# Changing a nanobody against cytochrome c oxidase assembly factor 6

The target is cytochrome c oxidase assembly factor 6 from an arthropod, possibly one domain of the full protein.

Target sequence: MSFPDKEKRQKCWDSRDRYWECLDKSGDQIEKCVEVRTLYETTCPSQWVKHFDRKREYLKFKERINEGYEPLDEKKNTKS

Starting nanobody, the first parent sequence, numbered sequentially along the chain: EVQLVESGGGLVQAGGSLRLSCVASGITIGVDMMAWYRQPPGNERDWVATIDGDETNYADSVKGRFTVSRDNAKNTLYLQMNSLEPEDTATYYCWDLDYDIWGQGTLVTVSS

Predicted starting complex, target first:
Amino acid sequence: MSFPDKEKRQKCWDSRDRYWECLDKSGDQIEKCVEVRTLYETTCPSQWVKHFDRKREYLKFKERINEGYEPLDEKKNTKS
Amino acid sequence: EVQLVESGGGLVQAGGSLRLSCVASGITIGVDMMAWYRQPPGNERDWVATIDGDETNYADSVKGRFTVSRDNAKNTLYLQMNSLEPEDTATYYCWDLDYDIWGQGTLVTVSS
């Protein structure tokens, strides 16, 4: 099975982003985002939708734990 | 900056085994959907395996022979390839769905 071409992948991510934007603007009011949700579900493979839904919840959870503040950068941030 | 680097490819006889590695930098891959694809010479890039959390899925042509896994401590995705056949000859790529990033690929050649 071949990998979906770039155009199809981009349409999927665009539809996800439009859905995520709708949720962000409405304060997660799903009932206000039904049309964009439907496009997202029909544009992306179903397994990708499932993954991205979980990813959004993970990212919101991570944002709460960090409280929007970046911690000290642990990788190479000894000086710069 | 996000980067994926594959390694572990090489020449192997049919029936042999290889383990490919895909080391990620600039991101933590433990929560991403990751996949292995391969591109045989002169052909399209074909799906091989996907890992998302604890779920794994495989193309029918590799089921029972290949195992995808990851080590979050090393931020590394693996593909264990057993019982290799000449038809497995390809450049193997890892892919991160969340960032749409590919590695450079690692060549696997299986001789008869």
């Amino acid at each position: 099975m071949s990998f979906p071409d770039k155009e199809k992948r981009q349409k999927c991510w665009d539809s996800r982003d439009r859905y995520w934007e709708c949720l962000d603007k409405s304060g997660d009011q799903i009932e206000k985002c039904v049309e964009v949700r439907t496009l997202y579900e029909t544009t992306c493979p179903s397994q990708w939708v499932k993954h991205f839904d979980r990813k959004r919840e993970y990212l919101k959870f991570k944002e709460r734990i960090n409280e929007g503040y970046e911690p000290l950068d642990e990788k190479k941030n000894t000086k710069s | 900056e996000v980067q994926l680097v594959e390694s572990g490819g090489g020449l192997v006889q049919a029936g042999g085994s290889l383990r490919l590695s895909c080391v990620a930098s600039g991101i933590t891959i433990g929560v991403d959907m990751m996949a292995w694809y391969r591109q045989p010479p002169g052909n399209e890039r074909d799906w091989v395996a996907t890992i998302d959390g604890d779920e794994t899925n495989y193309a029918d042509s590799v089921k029972g022979r290949f195992t995808v896994s990851r080590d979050n401590a090393k931020n590394t995705l693996y593909l264990q390839m057993n019982s290799l056949e000449p038809e497995d000859t390809a450049t193997y790529y890892c892919w991160d769905l969340d960032y749409d990033i590919w590695g450079q690929g690692t060549l696997v050649t299986v001789s008869s």

The structures described here are computed models, and whether each change strengthens, weakens or preserves binding is likewise a computed judgement, not a laboratory measurement.

## Round 1: D32L + D52E + N57Q

Three changes enter the first two binding loops of the nanobody. In CDR1, the binder's Asp32 forms a salt bridge with the target's Lys55. In CDR2, the binder's Asp52 hydrogen-bonds to and packs against the target's His51 and forms a salt bridge with the target's Arg54. The binder's Asn57, also in CDR2, makes only slight contact with the target's Gln47.

The combination is predicted to be deleterious, so the parent sequence stands. In the model, Glu52 keeps all the contacts of Asp52, and Gln57 touches Gln47 as lightly as Asn57 did. Leu32, however, has only a glancing contact with His51. The binder's Met33 gains packing on the target's Trp48. A likely contributor is the lost charge at position 32, since leucine cannot pair with a lysine, but the three changes are not separated.

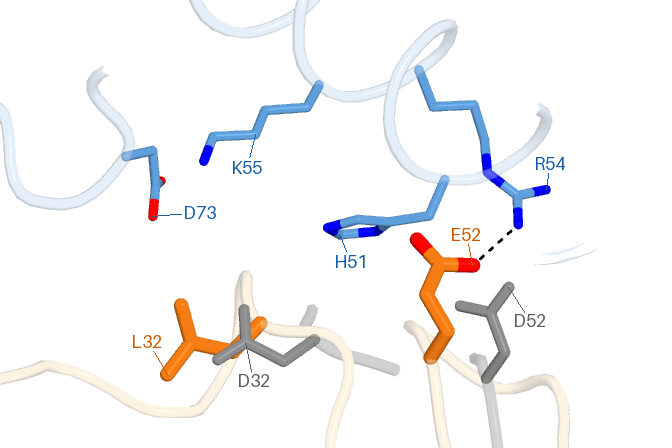
Close-up of D52E and D32L, with the old side chains in gray, the new ones in orange and the target's His51, Arg54, Lys55 and Asp73 in blue. Throughout, dashed lines are the polar contacts of just the one model drawn; the text follows the consensus of the predictions, so the two can differ.

## Round 2: V31L + D52L

Both changes put leucine into the binder. Val31 in CDR1 packs on the target's Lys55 and Tyr58, while Asp52 in CDR2 has the hydrogen bond to His51 and the salt bridge with Arg54 already described.

This pair is predicted to be deleterious, and the parent sequence is retained. Leu31 still packs on Tyr58 but no longer on Lys55. Leu52 still packs on His51 but loses both the hydrogen bond and the salt bridge. Elsewhere, the binder's Met33 gains packing on Trp48 and its Trp95 on Arg9, while its Leu97 loses His51. The loss of a negative charge facing Arg54 probably matters, though the valine change may contribute too.

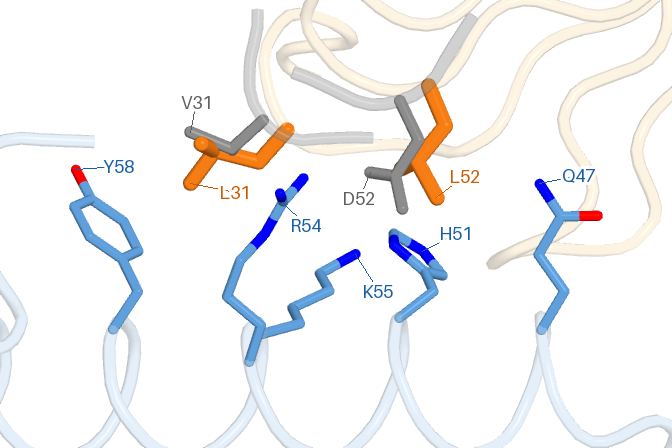
Close-up of D52L and V31L, with the target's Gln47, His51, Arg54, Lys55 and Tyr58.

## Round 3: D32P + D52E + D100N

This round touches all three binding loops. The binder's Asp32 pairs with the target's Lys55, and its Asp52 with Arg54 and His51. In CDR3, the binder's Asp100 forms a salt bridge with the target's Arg9 and packs on Trp13.

Together the changes are predicted to be strongly deleterious; the parent sequence does not move. The model no longer settles on a trustworthy placement, so the contacts of Pro32, Glu52 and Asn100 cannot be read. Two of the three changes remove a negative charge that faces a basic residue of the target, which may be part of the cause. Proline also restricts the backbone, and nothing here separates these effects.

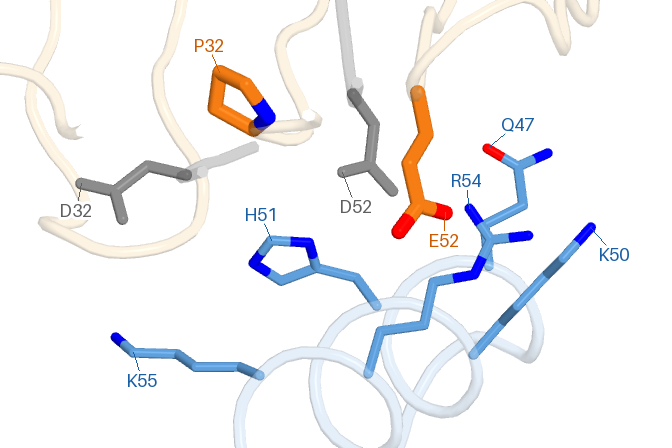
Close-up of D52E and D32P, with the target's Gln47, Lys50, His51, Arg54 and Lys55.

## Round 4: L97A

A single change trims a side chain in CDR3. The binder's Leu97 packs on four residues of the target: Trp13, Trp48, His51 and Phe52.

L97A is predicted to be deleterious, and the parent sequence remains in place. The modelled placement becomes unreliable, so no new contacts can be assigned to Ala97. The likely reason is size: alanine offers much less nonpolar surface to a largely aromatic group of neighbours. As the only change in the round, it carries the whole predicted loss.

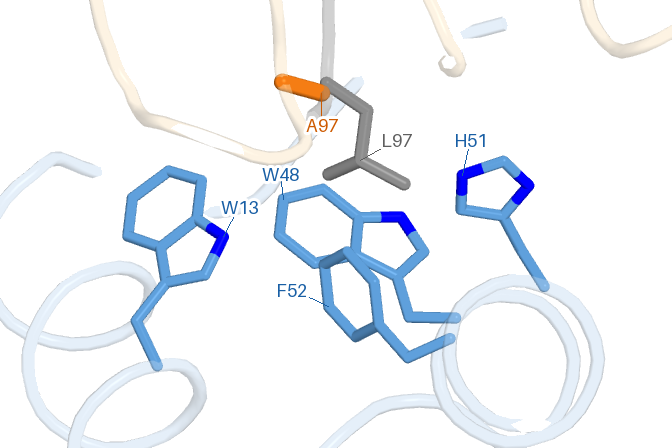
Close-up of L97A, with the target's Trp13, Trp48, His51 and Phe52.

## Round 5: D32N + D98R

Both positions face the target's Lys55. The binder's Asp32 forms a salt bridge with it, and so does the binder's Asp98 in CDR3, which also hydrogen-bonds to and packs on His51.

The pair is predicted to be deleterious, leaving the parent sequence as it was. Asn32 holds no steady contact with the target, and Arg98 sits close to Lys55. The binder's Val31 also loses its packing on Tyr58. Charge gives a plausible explanation: two salt bridges disappear, and one is replaced by a positive side chain near another positive side chain. How much each change costs is not known.

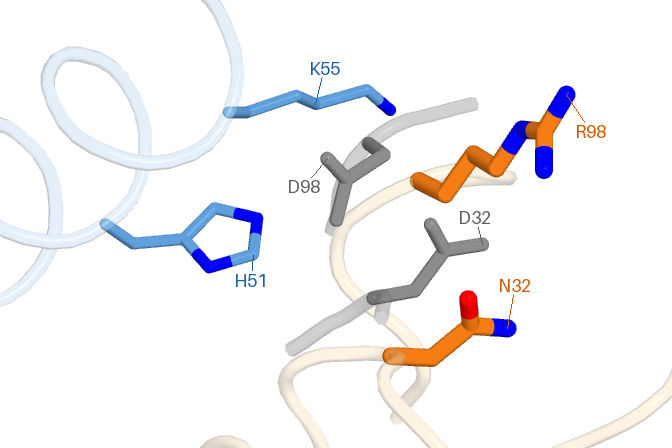
Close-up of D98R and D32N, with the target's His51 and Lys55.

## Round 6: D98P

Here position 98 changes alone. In the parent sequence, the binder's Asp98 combines a hydrogen bond to the target's His51, packing on the same residue and a salt bridge with Lys55.

D98P is predicted to be strongly deleterious, so the aspartate stays. The model gives no dependable position for the new side chain. Proline has neither the charge to pair with lysine nor a polar side chain to hydrogen-bond with histidine, and it also constrains the loop. Any of these could account for the prediction.

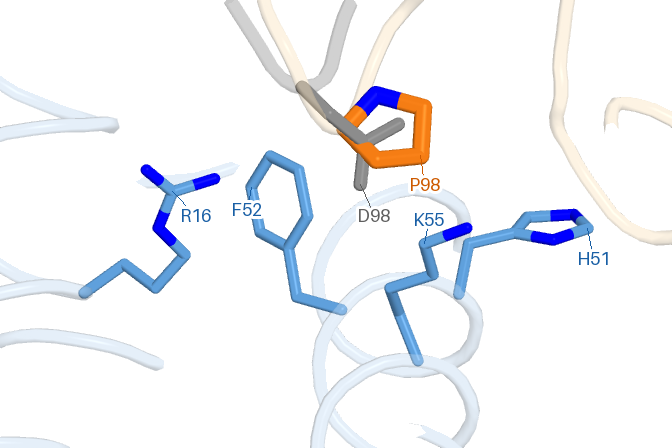
Close-up of D98P, with the target's Arg16, His51, Phe52 and Lys55.

## Round 7: L97F

The binder's Leu97 returns to the test, this time exchanged for a larger, aromatic residue. Its neighbours on the target are Trp13, Trp48, His51 and Phe52, three of them aromatic themselves.

L97F is predicted to be deleterious, and leucine is kept. Phe97 packs on the same four residues, so the contacts at this position do not reveal the problem. The one recorded loss is nearby, where the binder's Trp95 no longer packs on the target's Phe3. Perhaps the bulkier ring fits less well, at its neighbour's expense, but that is only an inference.

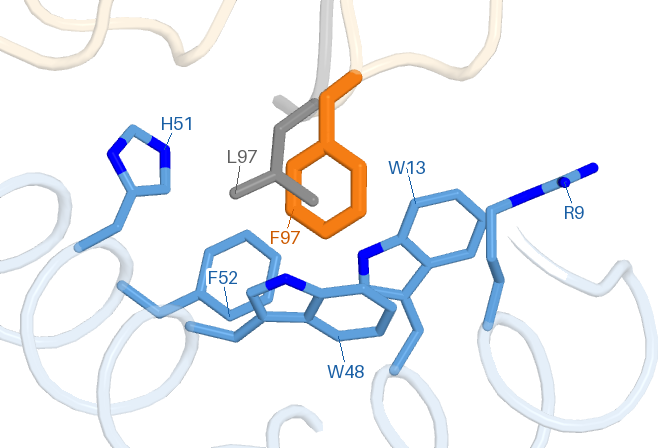
Close-up of L97F, with the target's Arg9, Trp13, Trp48, His51 and Phe52.

## Round 8: D52E + N57S + D98N

Two acids and one peripheral residue change. The binder's Asp52 contacts the target's His51 and Arg54, Asn57 lightly touches Gln47, and Asp98 contacts His51 and Lys55.

The outcome is predicted to be deleterious, with the parent sequence unchanged. Glu52 reproduces the contacts of Asp52, while Ser57 has no steady contact. Asn98 retains the hydrogen bond to His51 but loses the packing there and the salt bridge with Lys55. Asparagine is similar in size to aspartate but uncharged, so the missing charge is a reasonable suspect, though not an isolated one.

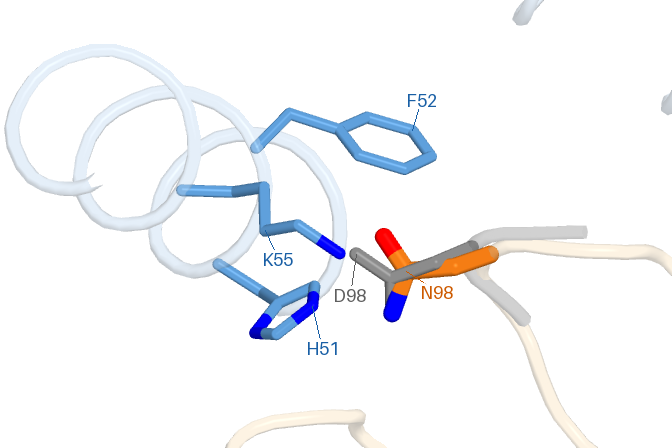
Close-up of D98N, with the target's His51, Phe52 and Lys55.

## Round 9: D98H + D100Y

Two acids of CDR3 are replaced by ring-bearing residues. The binder's Asp98 serves the target's His51 and Lys55; its Asp100 forms a salt bridge with Arg9 and packs on Trp13.

The double change is predicted to be strongly deleterious, and the parent sequence carries on. No reliable placement emerges for His98 or Tyr100. Both negative charges facing basic target residues are gone, which may explain the result, but the model cannot show how the two positions share the damage.

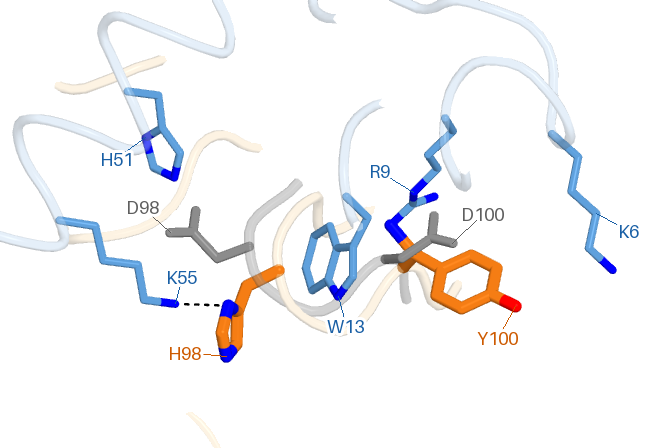
Close-up of D100Y and D98H, with the target's Lys6, Arg9, Trp13, His51 and Lys55.

## Round 10: W95M + L97F

Both changes alter the nonpolar part of CDR3. The binder's Trp95 packs on the target's Phe3, Trp13 and Trp48, and its Leu97 on Trp13, Trp48, His51 and Phe52.

The pair is predicted to be deleterious and is not carried forward. The contacts of Met95 and Phe97 cannot be read with confidence. L97F is already predicted to be harmful alone, so this result does not show what methionine contributes. It gives no sign that Met95 compensates for Phe97.

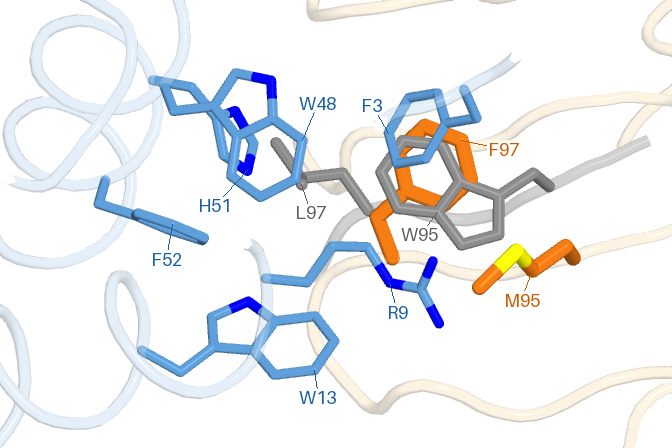
Close-up of L97F and W95M, with the target's Phe3, Arg9, Trp13, Trp48, His51 and Phe52.

## Round 11: M33Y + T50Y

Two tyrosines enter, one in CDR1 and one in CDR2. The binder's Met33 packs on the target's Gln47 and His51, and its backbone hydrogen-bonds to His51. The binder's Thr50 has no steady contact with the target.

The pair is predicted to be beneficial and becomes the new parent sequence. Tyr33 packs on Gln47, Trp48 and His51, while Tyr50 hydrogen-bonds to and packs on Gln47. The binder's Asp52 also gains a hydrogen bond to Gln47. There are costs: Val31 loses Tyr58, and Asp32 loses its salt bridge with Lys55. Tyrosine combines an aromatic surface with a polar hydroxyl, which probably suits this mixed patch, but the credit belongs to the pair.

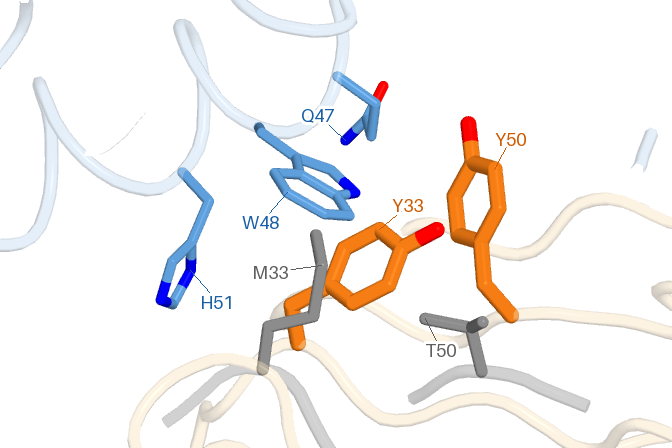
Close-up of M33Y and T50Y, with the target's Gln47, Trp48 and His51.

## Round 12: Y33S

Position 33 now changes alone, in the presence of Tyr50. The binder's Tyr33 packs on the target's Gln47, Trp48 and His51.

Y33S is predicted to be strongly deleterious, so Tyr33 remains. Ser33 packs only on His51. Serine keeps a hydroxyl but has no aromatic ring, which suggests that the ring's broad surface is what this position supplies.

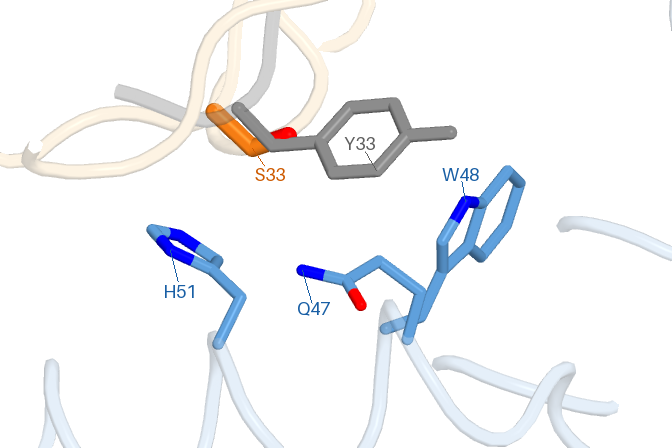
Close-up of Y33S, with the target's Gln47, Trp48 and His51.

## Round 13: V31A

This change shortens a side chain in CDR1. In the current parent sequence, the binder's Val31 makes only light contact with the target's His51 and Arg54.

V31A is predicted to be beneficial, and Ala31 joins the parent sequence. Its modelled contacts are the same light touches as before, so they do not explain the gain.

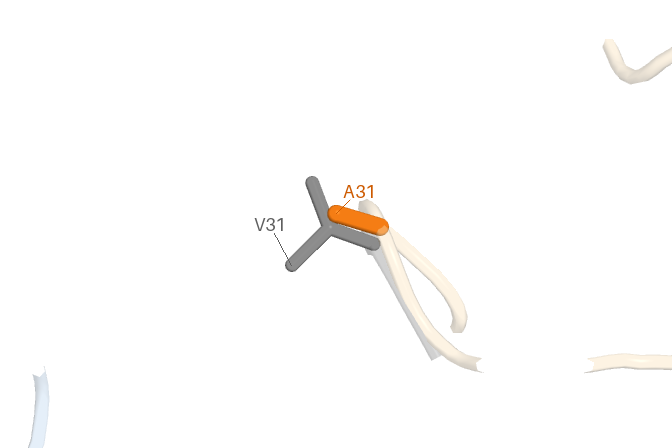
Close-up of V31A, where no target residue lies close enough to be drawn.

## Round 14: Y33H + E55D + L97R

One change falls in each binding loop. The binder's Tyr33 packs on the target's Gln47, Trp48 and His51; its Glu55 forms a salt bridge with Lys50; and its Leu97 now packs on Trp48, His51 and Phe52.

The trio is predicted to be strongly deleterious, and none of it is adopted. The model offers no dependable contacts for His33, Asp55 or Arg97. Placing a charged arginine among mostly aromatic neighbours is a likely part of the trouble, but the other two changes cannot be cleared.

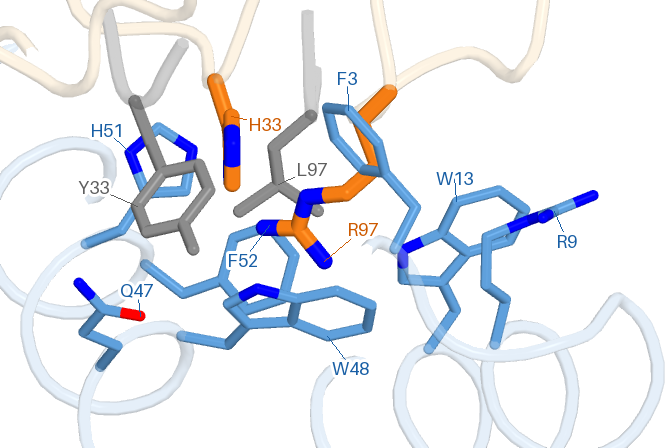
Close-up of L97R and Y33H, with the target's Phe3, Arg9, Trp13, Gln47, Trp48, His51 and Phe52.

## Round 15: Y50T + W95I + L97F

The first change restores the original threonine at position 50; the others alter CDR3. The binder's Tyr50 hydrogen-bonds to and packs on the target's Gln47, Trp95 packs on Phe3 and Trp48, and Leu97 packs on Trp48, His51 and Phe52.

The set is predicted to be strongly deleterious, and the parent sequence is preserved. Again the new side chains have no trustworthy placement. Less aromatic surface at positions 50 and 95 may contribute, yet this round cannot assign the loss to any one change.

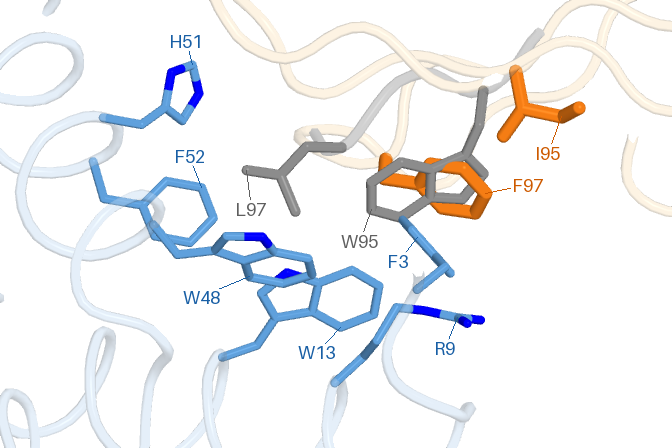
Close-up of L97F and W95I, with the target's Phe3, Arg9, Trp13, Trp48, His51 and Phe52.

## Round 16: T28D + A31Q + D100R

Two changes fall in CDR1 and one in CDR3. The binder's Thr28 has no steady contact, and Ala31 lightly touches the target's His51 and Arg54. The binder's Asp100 forms salt bridges with the target's Lys6 and Arg9 and packs on Trp13.

The combination is predicted to be beneficial and becomes the parent sequence. The whole modelled pose shifts. Asp28 still lacks a steady contact, Gln31 packs on Tyr58, and Arg100 packs on Trp13 and forms a salt bridge with Asp17, despite lying near the like-charged Arg16. The binder's Asp32 regains its salt bridge with Lys55, and Trp95 gains packing on Arg9 and Trp13. In exchange, Tyr33 loses its packing on Gln47, Tyr50 its hydrogen bond to Gln47, and the binder's Trp47 a backbone hydrogen bond with the target's Met1. The new partner for Arg100 may help, but the gain belongs to all three changes.

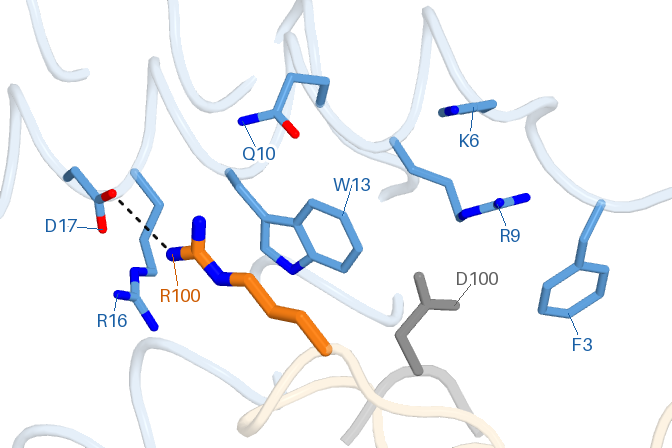
Close-up of D100R, with the target's Phe3, Lys6, Arg9, Gln10, Trp13, Arg16 and Asp17.

## Round 17: D54Q + Y99D

The binder's Asp54 in CDR2 and Tyr99 in CDR3 both lack steady contact with the target.

The pair is predicted to be neutral, and the parent sequence is kept. Gln54 and Asp99 make no steady contacts either, which fits a result with little change in either direction.

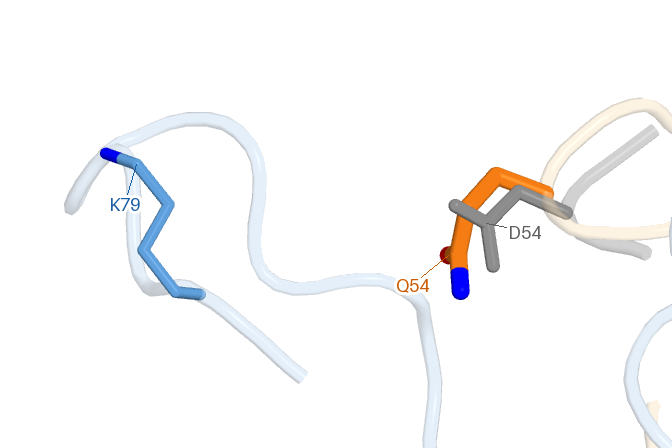
Close-up of D54Q, with the target's Lys79.

## Round 18: G30E + Y99D

Y99D appears again, now beside a change at the binder's Gly30 in CDR1. Neither original residue has a steady contact with the target.

This pair, too, is predicted to be neutral and is not carried forward. Glu30 and Asp99 remain without steady contacts, so the added charges have no evident partner on the target.

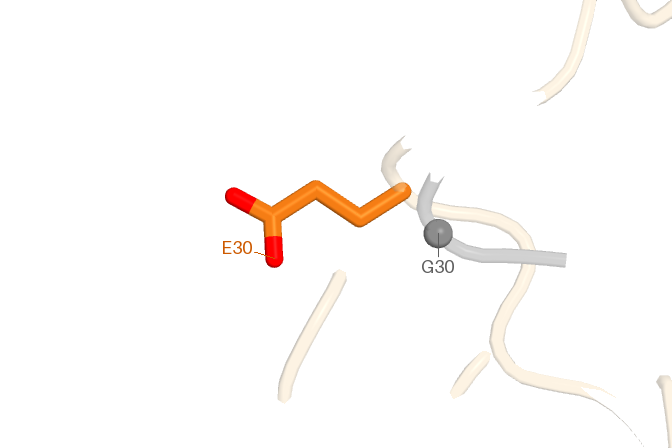
Close-up of G30E, where no target residue lies close enough to be drawn.

## The best design

The overall best is the parent sequence established by T28D + A31Q + D100R. Relative to the starting nanobody it carries T28D, V31Q, M33Y, T50Y and D100R, and it is predicted to be strongly beneficial, with a confidently modelled interface.

Final sequence: EVQLVESGGGLVQAGGSLRLSCVASGIDIGQDYMAWYRQPPGNERDWVAYIDGDETNYADSVKGRFTVSRDNAKNTLYLQMNSLEPEDTATYYCWDLDYRIWGQGTLVTVSS

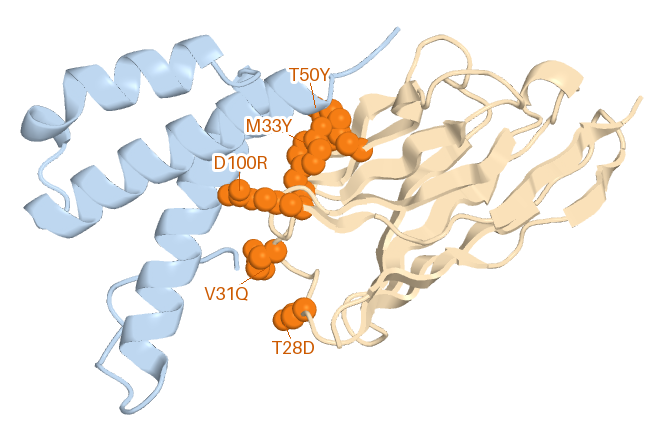
The whole final complex, with the target in pale blue, the binder in pale orange and the side chains that differ from the start as orange spheres.

## What this target wants from a binder

The predictions favor a nonpolar center ringed by well-placed charges. At the center, the binder's Leu97 meets the target's Trp13, Trp48 and Phe52. Leucine is the best residue tried there: alanine and phenylalanine are each predicted to be harmful alone, and arginine appears only in a harmful combination. Beside it, Trp95 packs on Arg9, Trp13 and Trp48. Keeping this tryptophan is sensible, although its replacements were never tested apart from L97F.

Position 33 favors a broad aromatic side chain. Tyr33 packs on Trp48 and His51, and serine there is predicted to be strongly harmful. Tyr50, packing on Gln47, is a promising companion whose separate value is unproven.

The target's Lys50, Arg54 and Lys55 call for acids on the binder. Asp98 has the firmest case, since every replacement tried is predicted to be harmful, including proline alone. Asp52 faces His51 and Arg54; glutamate preserves its contacts where they can be read, but was never tested alone. Glu55 pairs with Lys50, and Asp32 with Lys55. The Asp32 bridge is useful rather than essential, because one beneficial round loses it.

Not every acid should be kept on principle. At position 100, arginine belongs to a beneficial combination and finds the target's Asp17, whereas asparagine and tyrosine appear only in strongly harmful ones. Position 31 tolerates variety, with alanine predicted to help alone and glutamine as part of a set.

The predictions advise against shrinking, enlarging or charging position 97, placing proline at position 98, or bringing positive charge toward Lys55. Changes at positions 30, 54 and 99, which lack steady contacts, offer little predicted return.